# Editing an antibody against Group-specific protein

The target is Group-specific protein. Its site for this antibody Fv combines several short stretches of helix with the loops beside them.

Target sequence: MNFYIASGFQNKHLVRSVANELKHAGWHHTYDWTKNERAANEEQLREIGQAEQNAVKEADVFLLILDGGNGSHTEFGMAIALEKTIYVYHAGNPLQTTFYHLPEINIFEGDVAEFASYVINHVK

Starting antibody: VH: QVQLVQSGAEVKKPGESVKVSCKASGYILAAFVTHWVRQAPGQGLEWMGWIYLLEDEIQYNEKFKGRVTITADKSTSTAYMELSSLRSEDTAVYYCARLSDDSAYWGQGTTVTVSS VL: DIQMTQSPSSLSASVGDRVTITCKASQNVYNYLAWYQQKPGKAPKLLISSASSLQSGVPSRFSGSGSGTDFTLTISSLQPEDFATYFCQQNYSFPLTFGQGTKVEIK

This is the structural model for those sequences.
Amino acid sequence: MNFYIASGFQNKHLVRSVANELKHAGWHHTYDWTKNERAANEEQLREIGQAEQNAVKEADVFLLILDGGNGSHTEFGMAIALEKTIYVYHAGNPLQTTFYHLPEINIFEGDVAEFASYVINHVK
Amino acid sequence: QVQLVQSGAEVKKPGESVKVSCKASGYILAAFVTHWVRQAPGQGLEWMGWIYLLEDEIQYNEKFKGRVTITADKSTSTAYMELSSLRSEDTAVYYCARLSDDSAYWGQGTTVTVSS
Amino acid sequence: DIQMTQSPSSLSASVGDRVTITCKASQNVYNYLAWYQQKPGKAPKLLISSASSLQSGVPSRFSGSGSGTDFTLTISSLQPEDFATYFCQQNYSFPLTFGQGTKVEIK
Repeated sequence: MNFYIASGFQNKHLVRSVANELKHAGWHHTYDWTKNERAANEEQLREIGQAEQNAVKEADVFLLILDGGNGSHTEFGMAIALEKTIYVYHAGNPLQTTFYHLPEINIFEGDVAEFASYVINHVK
Repeated sequence: QVQLVQSGAEVKKPGESVKVSCKASGYILAAFVTHWVRQAPGQGLEWMGWIYLLEDEIQYNEKFKGRVTITADKSTSTAYMELSSLRSEDTAVYYCARLSDDSAYWGQGTTVTVSS
Repeated sequence: DIQMTQSPSSLSASVGDRVTITCKASQNVYNYLAWYQQKPGKAPKLLISSASSLQSGVPSRFSGSGSGTDFTLTISSLQPEDFATYFCQQNYSFPLTFGQGTKVEIK
């Protein structure tokens, strides 16, 4: 399985922990944005944006760890439009947009430490 | 060439506020996380928080109980840290830094002295 | 919060000695561990990232090892310019936390 994880920067440790569990299960991380902070100019920003877009397109499974930022919500919209298998971790904060309520969105509200195993056990 | 240049030393009294500036050059400030870290005399380093303009995100170290405010102005490529309700324990060198897994760029530091 | 504990707090050694500084994390930080050198009145200088990756321009006498919770900085042959304070920093989770430092004095 190819996977991409979107989240806010404050959650980088959660992204890394979930990614490590999925990689241990043999899954492929399409792009690790937690490592990329190298934009010196607008050209490099464009290259990063293209890489992130391609990584979402290549993913079989799209994971969103709330709360996210502007970029993660943009990527969530791309994943919906591309009809990706989507799993969302939600810590009980109110879901603020209508898109989270679509029936195809798989929402997990448990302990974040269990999110990766939940995804592995439910993906077909 | 990545460079972070901070504002000059400050002497303050307890209860006052201080605002330290950090001008970034050689990169797009908004595209990177800017951290604030302080070091009291003879002590270790203490992380205060960060700002990430591209994602509209900020995080603070809870130890400061809302006394710290971090802002940035992308038009001037300058980040700011304001610490309010100063105490003598806030006497330290304050650094701005661009920190990643594999690189670090630090400002020269700003000495803030809080004395009665 | 992840506590970083260094040992020793200070040491004295002769030029040419092998120096070893240890850093222990209170939780697993995988390899998200950096080593810094700081000289009096200067900003910290990154020596080693990701536990073992030597930064460009840093002499090869510096090396880092370890993962998880136990990390080591080694200076294989101490030089006079290595007089400084050394500290570890975890970059796994927020708040970022630093070791208390190890002061290296050269006899």

All structures and outcomes here are computed predictions, and none has been tested experimentally. Numbering is sequential along each chain rather than by an antibody scheme. Antibody residues are marked heavy-chain or light-chain, and unmarked residues are the target's.

## The heavy-chain and light-chain loops

What happens on changing heavy-chain phenylalanine 32 to leucine and light-chain phenylalanine 94 to lysine? The first ring, in CDR-H1, rests against Glu37, Arg38 and Ala39; the second, in CDR-L3, against Phe9, Gln10 and Lys12. The calculation strongly disfavors this mutant. It finds no reliable pose, so repulsion between the new lysine and Lys12 is only a possibility.

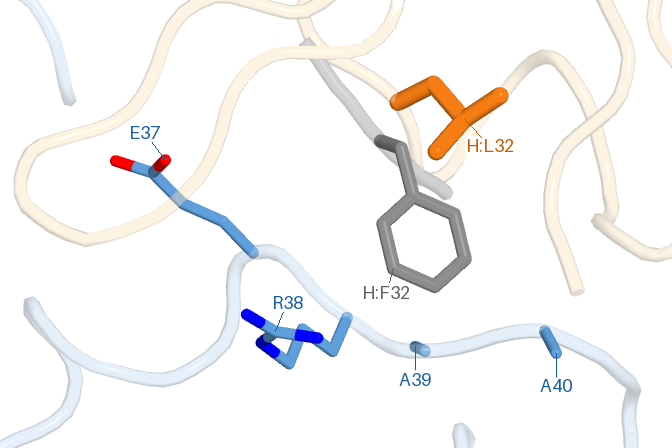
Heavy-chain phenylalanine 32 to leucine near Glu37 and Arg38, with the old side chain gray, the new one orange and target residues blue. The close-ups each come from a single predicted structure, whose polar contacts are dashed; the discussion ignores those that don't recur across predictions.

How does light-chain phenylalanine 94 to tyrosine fare, adding a hydroxyl beside Phe9, Gln10 and Lys12? The mutant is a poorer predicted binder. The ring loses Phe9 while keeping its other neighbors, suggesting that the hydroxyl disturbs a close aromatic fit.

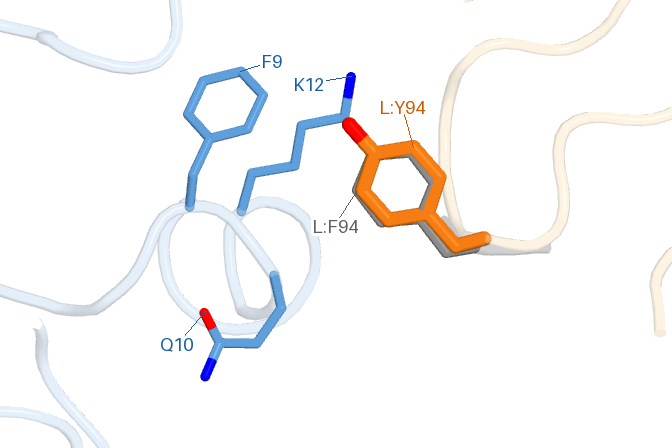
Light-chain phenylalanine 94 to tyrosine beside Phe9, Gln10 and Lys12.

What if that same edit accompanies heavy-chain leucine 99 to valine, at a CDR-H3 position without consistent target contact? The pair is predicted to be very harmful, and no dependable pose emerges. Since the tyrosine alone costs less, the leucine may help support its loop.

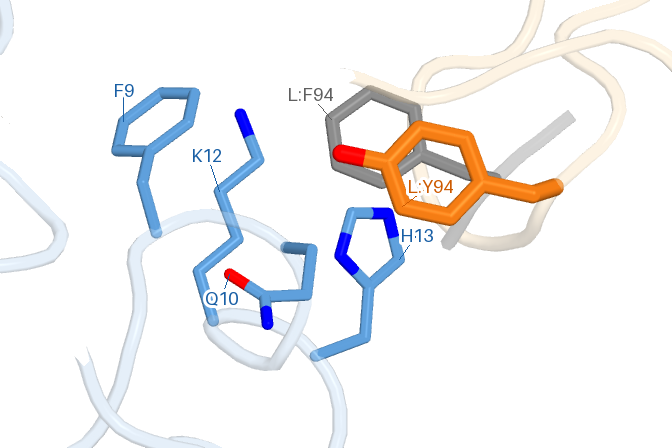
Light-chain phenylalanine 94 to tyrosine among Phe9, Gln10, Lys12 and His13.

## The rim of the interface

Light-chain Tyr30, in CDR-L1, only grazes Ser17 and Asn20, so what comes of changing tyrosine 30 to tryptophan? The edit is predicted to be neutral. The larger ring merely brushes Asn20, probably too far out to matter.

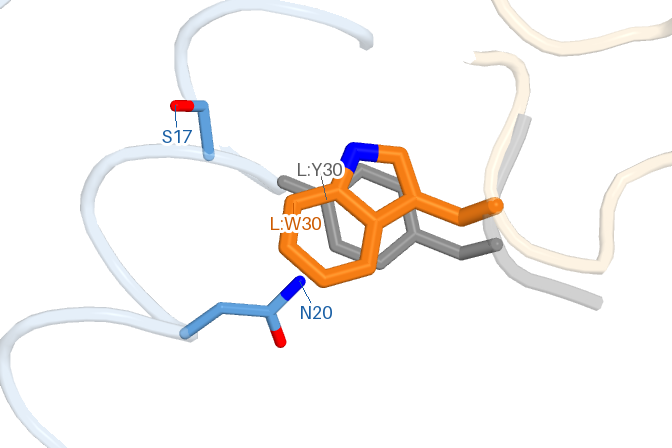
Light-chain tyrosine 30 to tryptophan near Ser17 and Asn20.

And heavy-chain tyrosine 27 to tryptophan, where the old ring just reaches Ala40? Predicted binding is essentially unchanged, so the starting antibody remains the best design so far. Tryptophan lies against Arg38, Ala39 and Ala40, but the added contact brings no evident benefit.

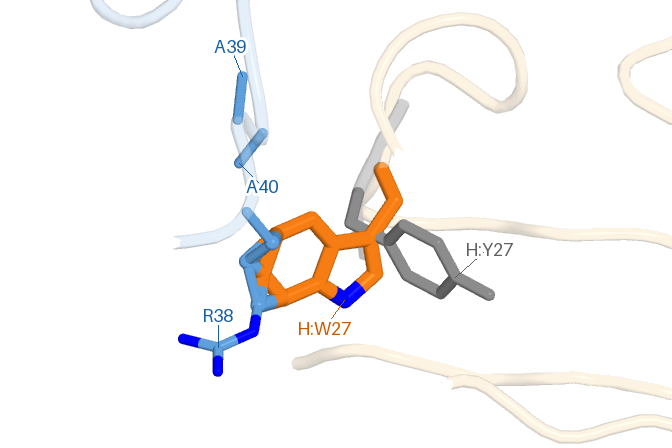
Heavy-chain tyrosine 27 to tryptophan beside Arg38, Ala39 and Ala40.

## Around Arg38 and His13

What follows from heavy-chain phenylalanine 32 to glutamine with light-chain tyrosine 92 to tryptophan? The phenylalanine covers Glu37 through Ala39, and the tyrosine meets His13. The calculation favors this mutant, and both edits carry forward. Glutamine keeps the Arg38 contact, tryptophan keeps His13, and heavy-chain Glu57 gains a hydrogen bond to the Gly69 backbone. A polar side chain may suit the charged loop, or a broader ring the histidine; their contributions cannot be separated.

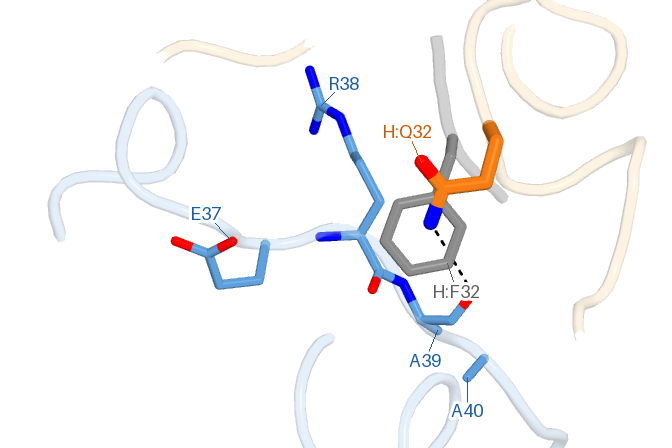
Heavy-chain phenylalanine 32 to glutamine beside Glu37, Arg38 and Ala39.

How about heavy-chain isoleucine 28 to phenylalanine with light-chain serine 93 to threonine? The isoleucine now sits against Asn41, Glu42 and Leu45, and the serine against His13. This mutant is predicted to bind more weakly than the best design so far. Those contacts all persist, and threonine adds a hydrogen bond to His13, so the contacts leave the decline unexplained.

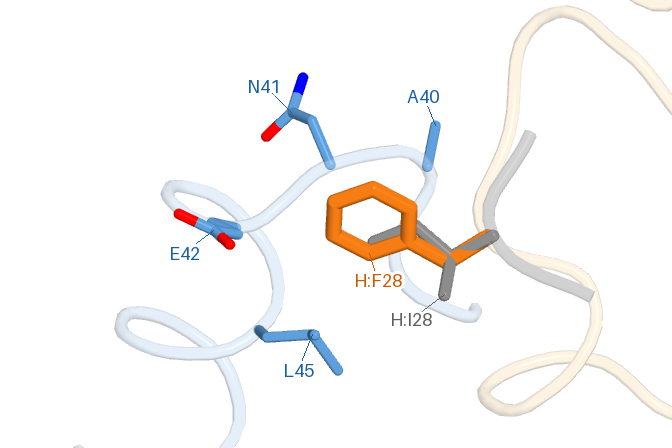
Heavy-chain isoleucine 28 to phenylalanine near Asn41, Glu42 and Leu45.

What does heavy-chain arginine 98 to asparagine do, given that the arginine hardly reaches Glu37? The edit is predicted to be beneficial and is kept. Asparagine and heavy-chain Ser103 both hydrogen-bond to Arg38, and heavy-chain Tyr27 settles against it. A close approach of negative charges, heavy-chain Asp102 and the target's Glu37, also disappears. Removing a long, positive side chain plausibly makes room for the target's own arginine.

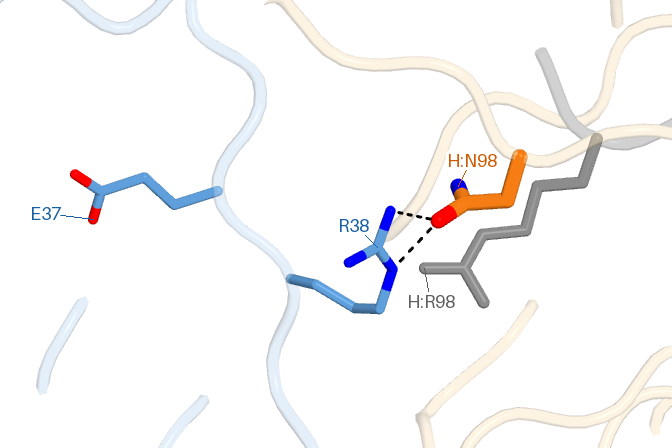
Heavy-chain arginine 98 to asparagine beside Glu37 and Arg38.

## From Phe9 to Arg16

What is the effect of heavy-chain valine 33 to leucine with light-chain asparagine 91 to glycine? Valine touches Phe9, while asparagine hydrogen-bonds to Lys12 by its side chain and to Lys12 and Arg16 by its backbone. The mutant is a better predicted binder and becomes the best design so far. Leucine retains Phe9, and its backbone bonds to Asn36, as does heavy-chain Gln32. Glycine keeps only the backbone bond to Lys12. Heavy-chain Gln59 gains contact with Gln10, though bonds to Asn70 are lost. Leucine may fill the space better, or glycine may let its loop relax.

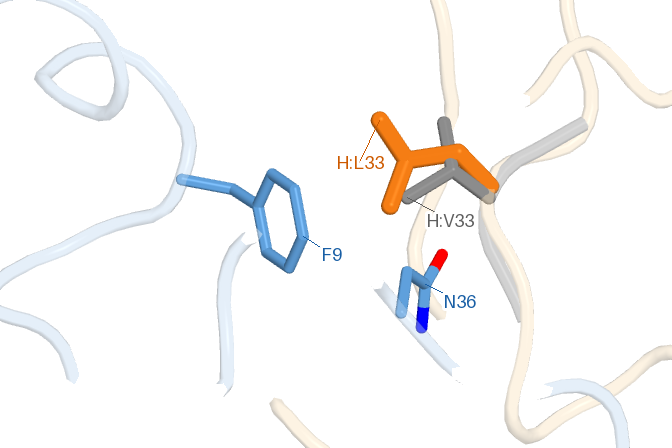
Heavy-chain valine 33 to leucine near Phe9 and Asn36.

What about two reversions, heavy-chain leucine 33 to valine and light-chain tryptophan 92 to tyrosine? Leucine contacts Phe9 and Asn36, and tryptophan now spans His13 and Arg16. Together they are predicted to be deleterious. Valine keeps both partners, but tyrosine gives up Arg16 while adding a bond to the His13 backbone, and heavy-chain Gln59 leaves Gln10. The bonds to Asn70 return, so packing by the larger pair may matter more than extra hydrogen bonds.

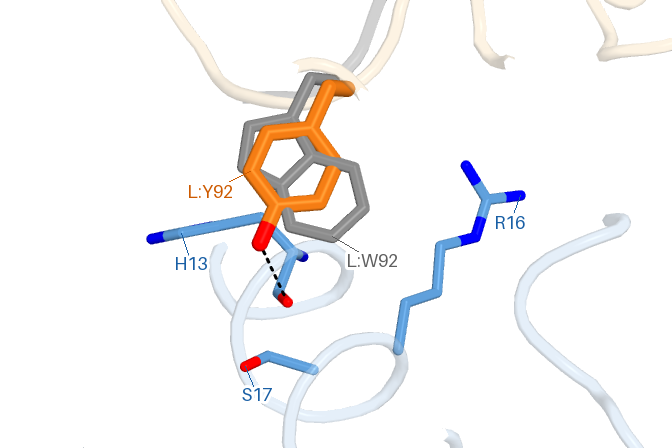
Light-chain tryptophan 92 to tyrosine beside His13, Arg16 and Ser17.

How do light-chain glycine 91 to alanine and light-chain phenylalanine 94 to serine fare together? Glycine's backbone bonds to Lys12, and the ring now lies against Gln10 and Lys12. The calculation disfavors the pair. Alanine's backbone bonds to Arg16 instead, and serine makes no lasting contact, probably being too small to replace the ring.

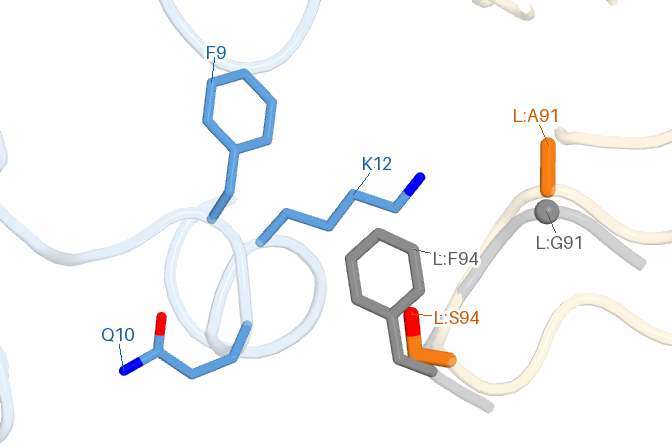
Light-chain glycine 91 to alanine and phenylalanine 94 to serine near Phe9, Gln10 and Lys12.

What of light-chain tyrosine 32 to phenylalanine, against Arg16, with light-chain phenylalanine 94 to asparagine, against Gln10 and Lys12? Weaker binding is predicted. The new phenylalanine still meets Arg16, whereas asparagine trades packing for a hydrogen bond to the Phe9 backbone. That trade is the likelier cost, though neither edit is tested alone.

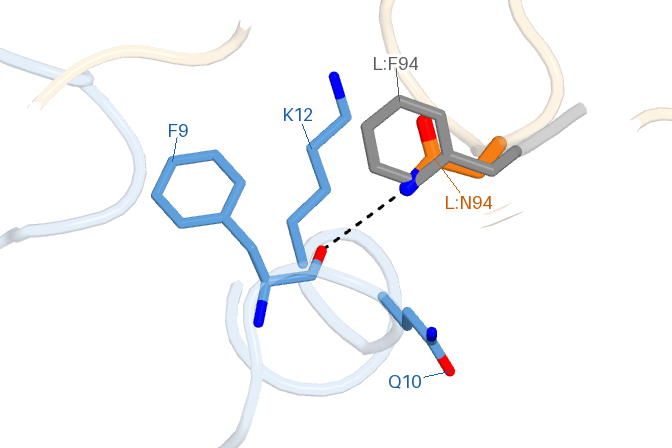
Light-chain phenylalanine 94 to asparagine beside Phe9, Gln10 and Lys12.

## The target's Arg16 and Arg38

What results from heavy-chain leucine 33 to arginine with heavy-chain aspartate 101 to arginine? Leucine meets Phe9 and Asn36, and aspartate forms a salt bridge with Arg16. The mutant is a far poorer predicted binder, with no trustworthy pose. Placing positive charge opposite Arg16, burying it beside Phe9, or both could be responsible.

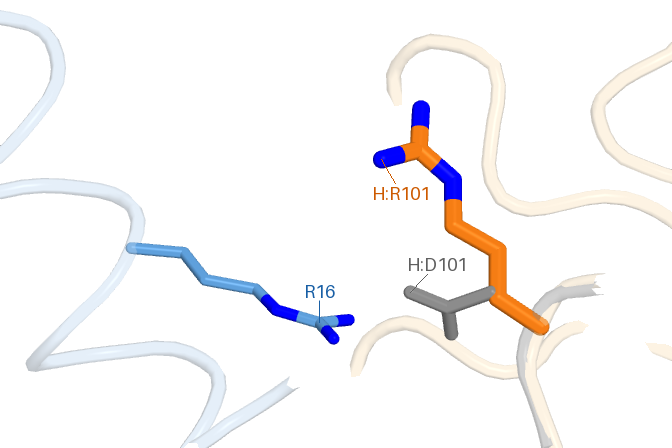
Heavy-chain aspartate 101 to arginine near Arg16, with the mutant laid onto the earlier design's pose.

And heavy-chain asparagine 98 to aspartate with light-chain tyrosine 32 to arginine? Asparagine hydrogen-bonds to Arg38, and tyrosine lies along Arg16. The combination is predicted to be highly deleterious. Aspartate gains a salt bridge with Arg38, but the new arginine meets His13 instead of Arg16, and heavy-chain Gln32 loses its bonds to the Asn36 and Glu37 backbones. Repulsion from Arg16 may shift the interface, although either edit could contribute.

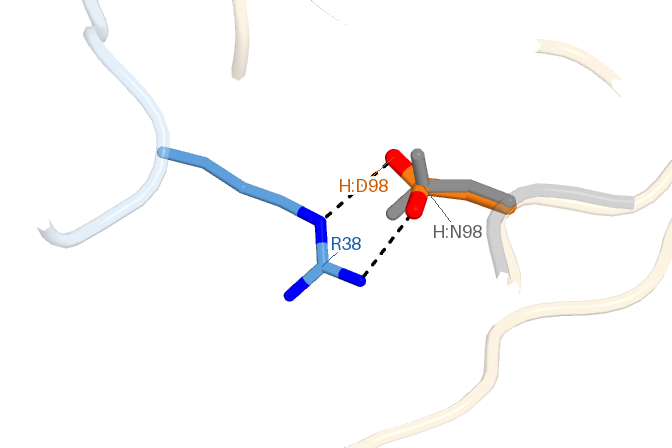
Heavy-chain asparagine 98 to aspartate near Arg38, with the old antibody laid onto the new pose.

Heavy-chain Tyr27 rests on Arg38, so how does tyrosine 27 to glutamate perform? This mutant is predicted to bind much more weakly. Glutamate forms a salt bridge with Arg38 and touches Ala40, but heavy-chain Ile28 loses its backbone bond to Ala39 and its contact with Leu45. Heavy-chain Asp101 also comes close to the like-charged Glu37. An aromatic ring here probably helps hold the loops in place.

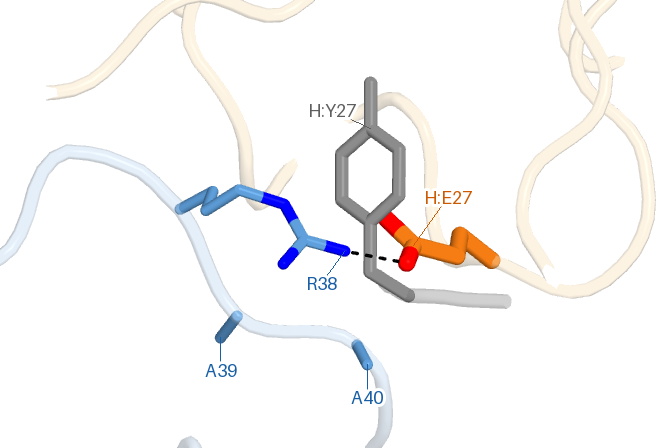
Heavy-chain tyrosine 27 to glutamate beside Arg38, Ala39 and Ala40.

## The whole interface

The best design overall, a far better predicted binder than the start, carries heavy-chain phenylalanine 32 to glutamine, valine 33 to leucine and arginine 98 to asparagine, plus light-chain asparagine 91 to glycine and tyrosine 92 to tryptophan.

Final antibody: VH: QVQLVQSGAEVKKPGESVKVSCKASGYILAAQLTHWVRQAPGQGLEWMGWIYLLEDEIQYNEKFKGRVTITADKSTSTAYMELSSLRSEDTAVYYCANLSDDSAYWGQGTTVTVSS VL: DIQMTQSPSSLSASVGDRVTITCKASQNVYNYLAWYQQKPGKAPKLLISSASSLQSGVPSRFSGSGSGTDFTLTISSLQPEDFATYFCQQGWSFPLTFGQGTKVEIK

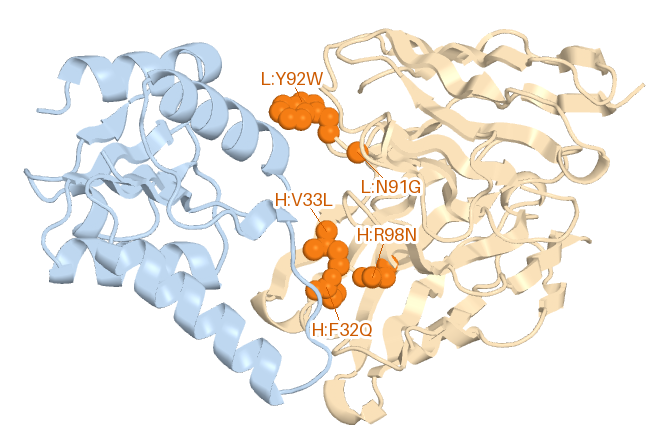
The final complex, with the target pale blue, the antibody pale orange and side chains that differ from the start as orange spheres.

Around Arg38, the predictions favor neutral hydrogen-bonding partners, most clearly heavy-chain Asn98, and an aromatic ring at heavy-chain position 27. Nearby, heavy-chain Gln32 and Ile28 bond to the target's loop backbone.

From Phe9 to Arg16, they favor hydrophobic and aromatic packing: heavy-chain Leu33, Trp50 and Tyr52 around Phe9, light-chain Phe94 against Gln10 and Lys12, and light-chain Trp92 across His13 and Arg16, next to the small light-chain Gly91. Arg16 also takes a ring from light-chain Tyr32 and a negative charge from heavy-chain Asp101. Several of these preferences rest on paired edits or modelled contacts alone.

The predictions argue against polar replacements for light-chain Phe94, positive charges facing either target arginine, and giving up good packing to gain a hydrogen bond or salt bridge.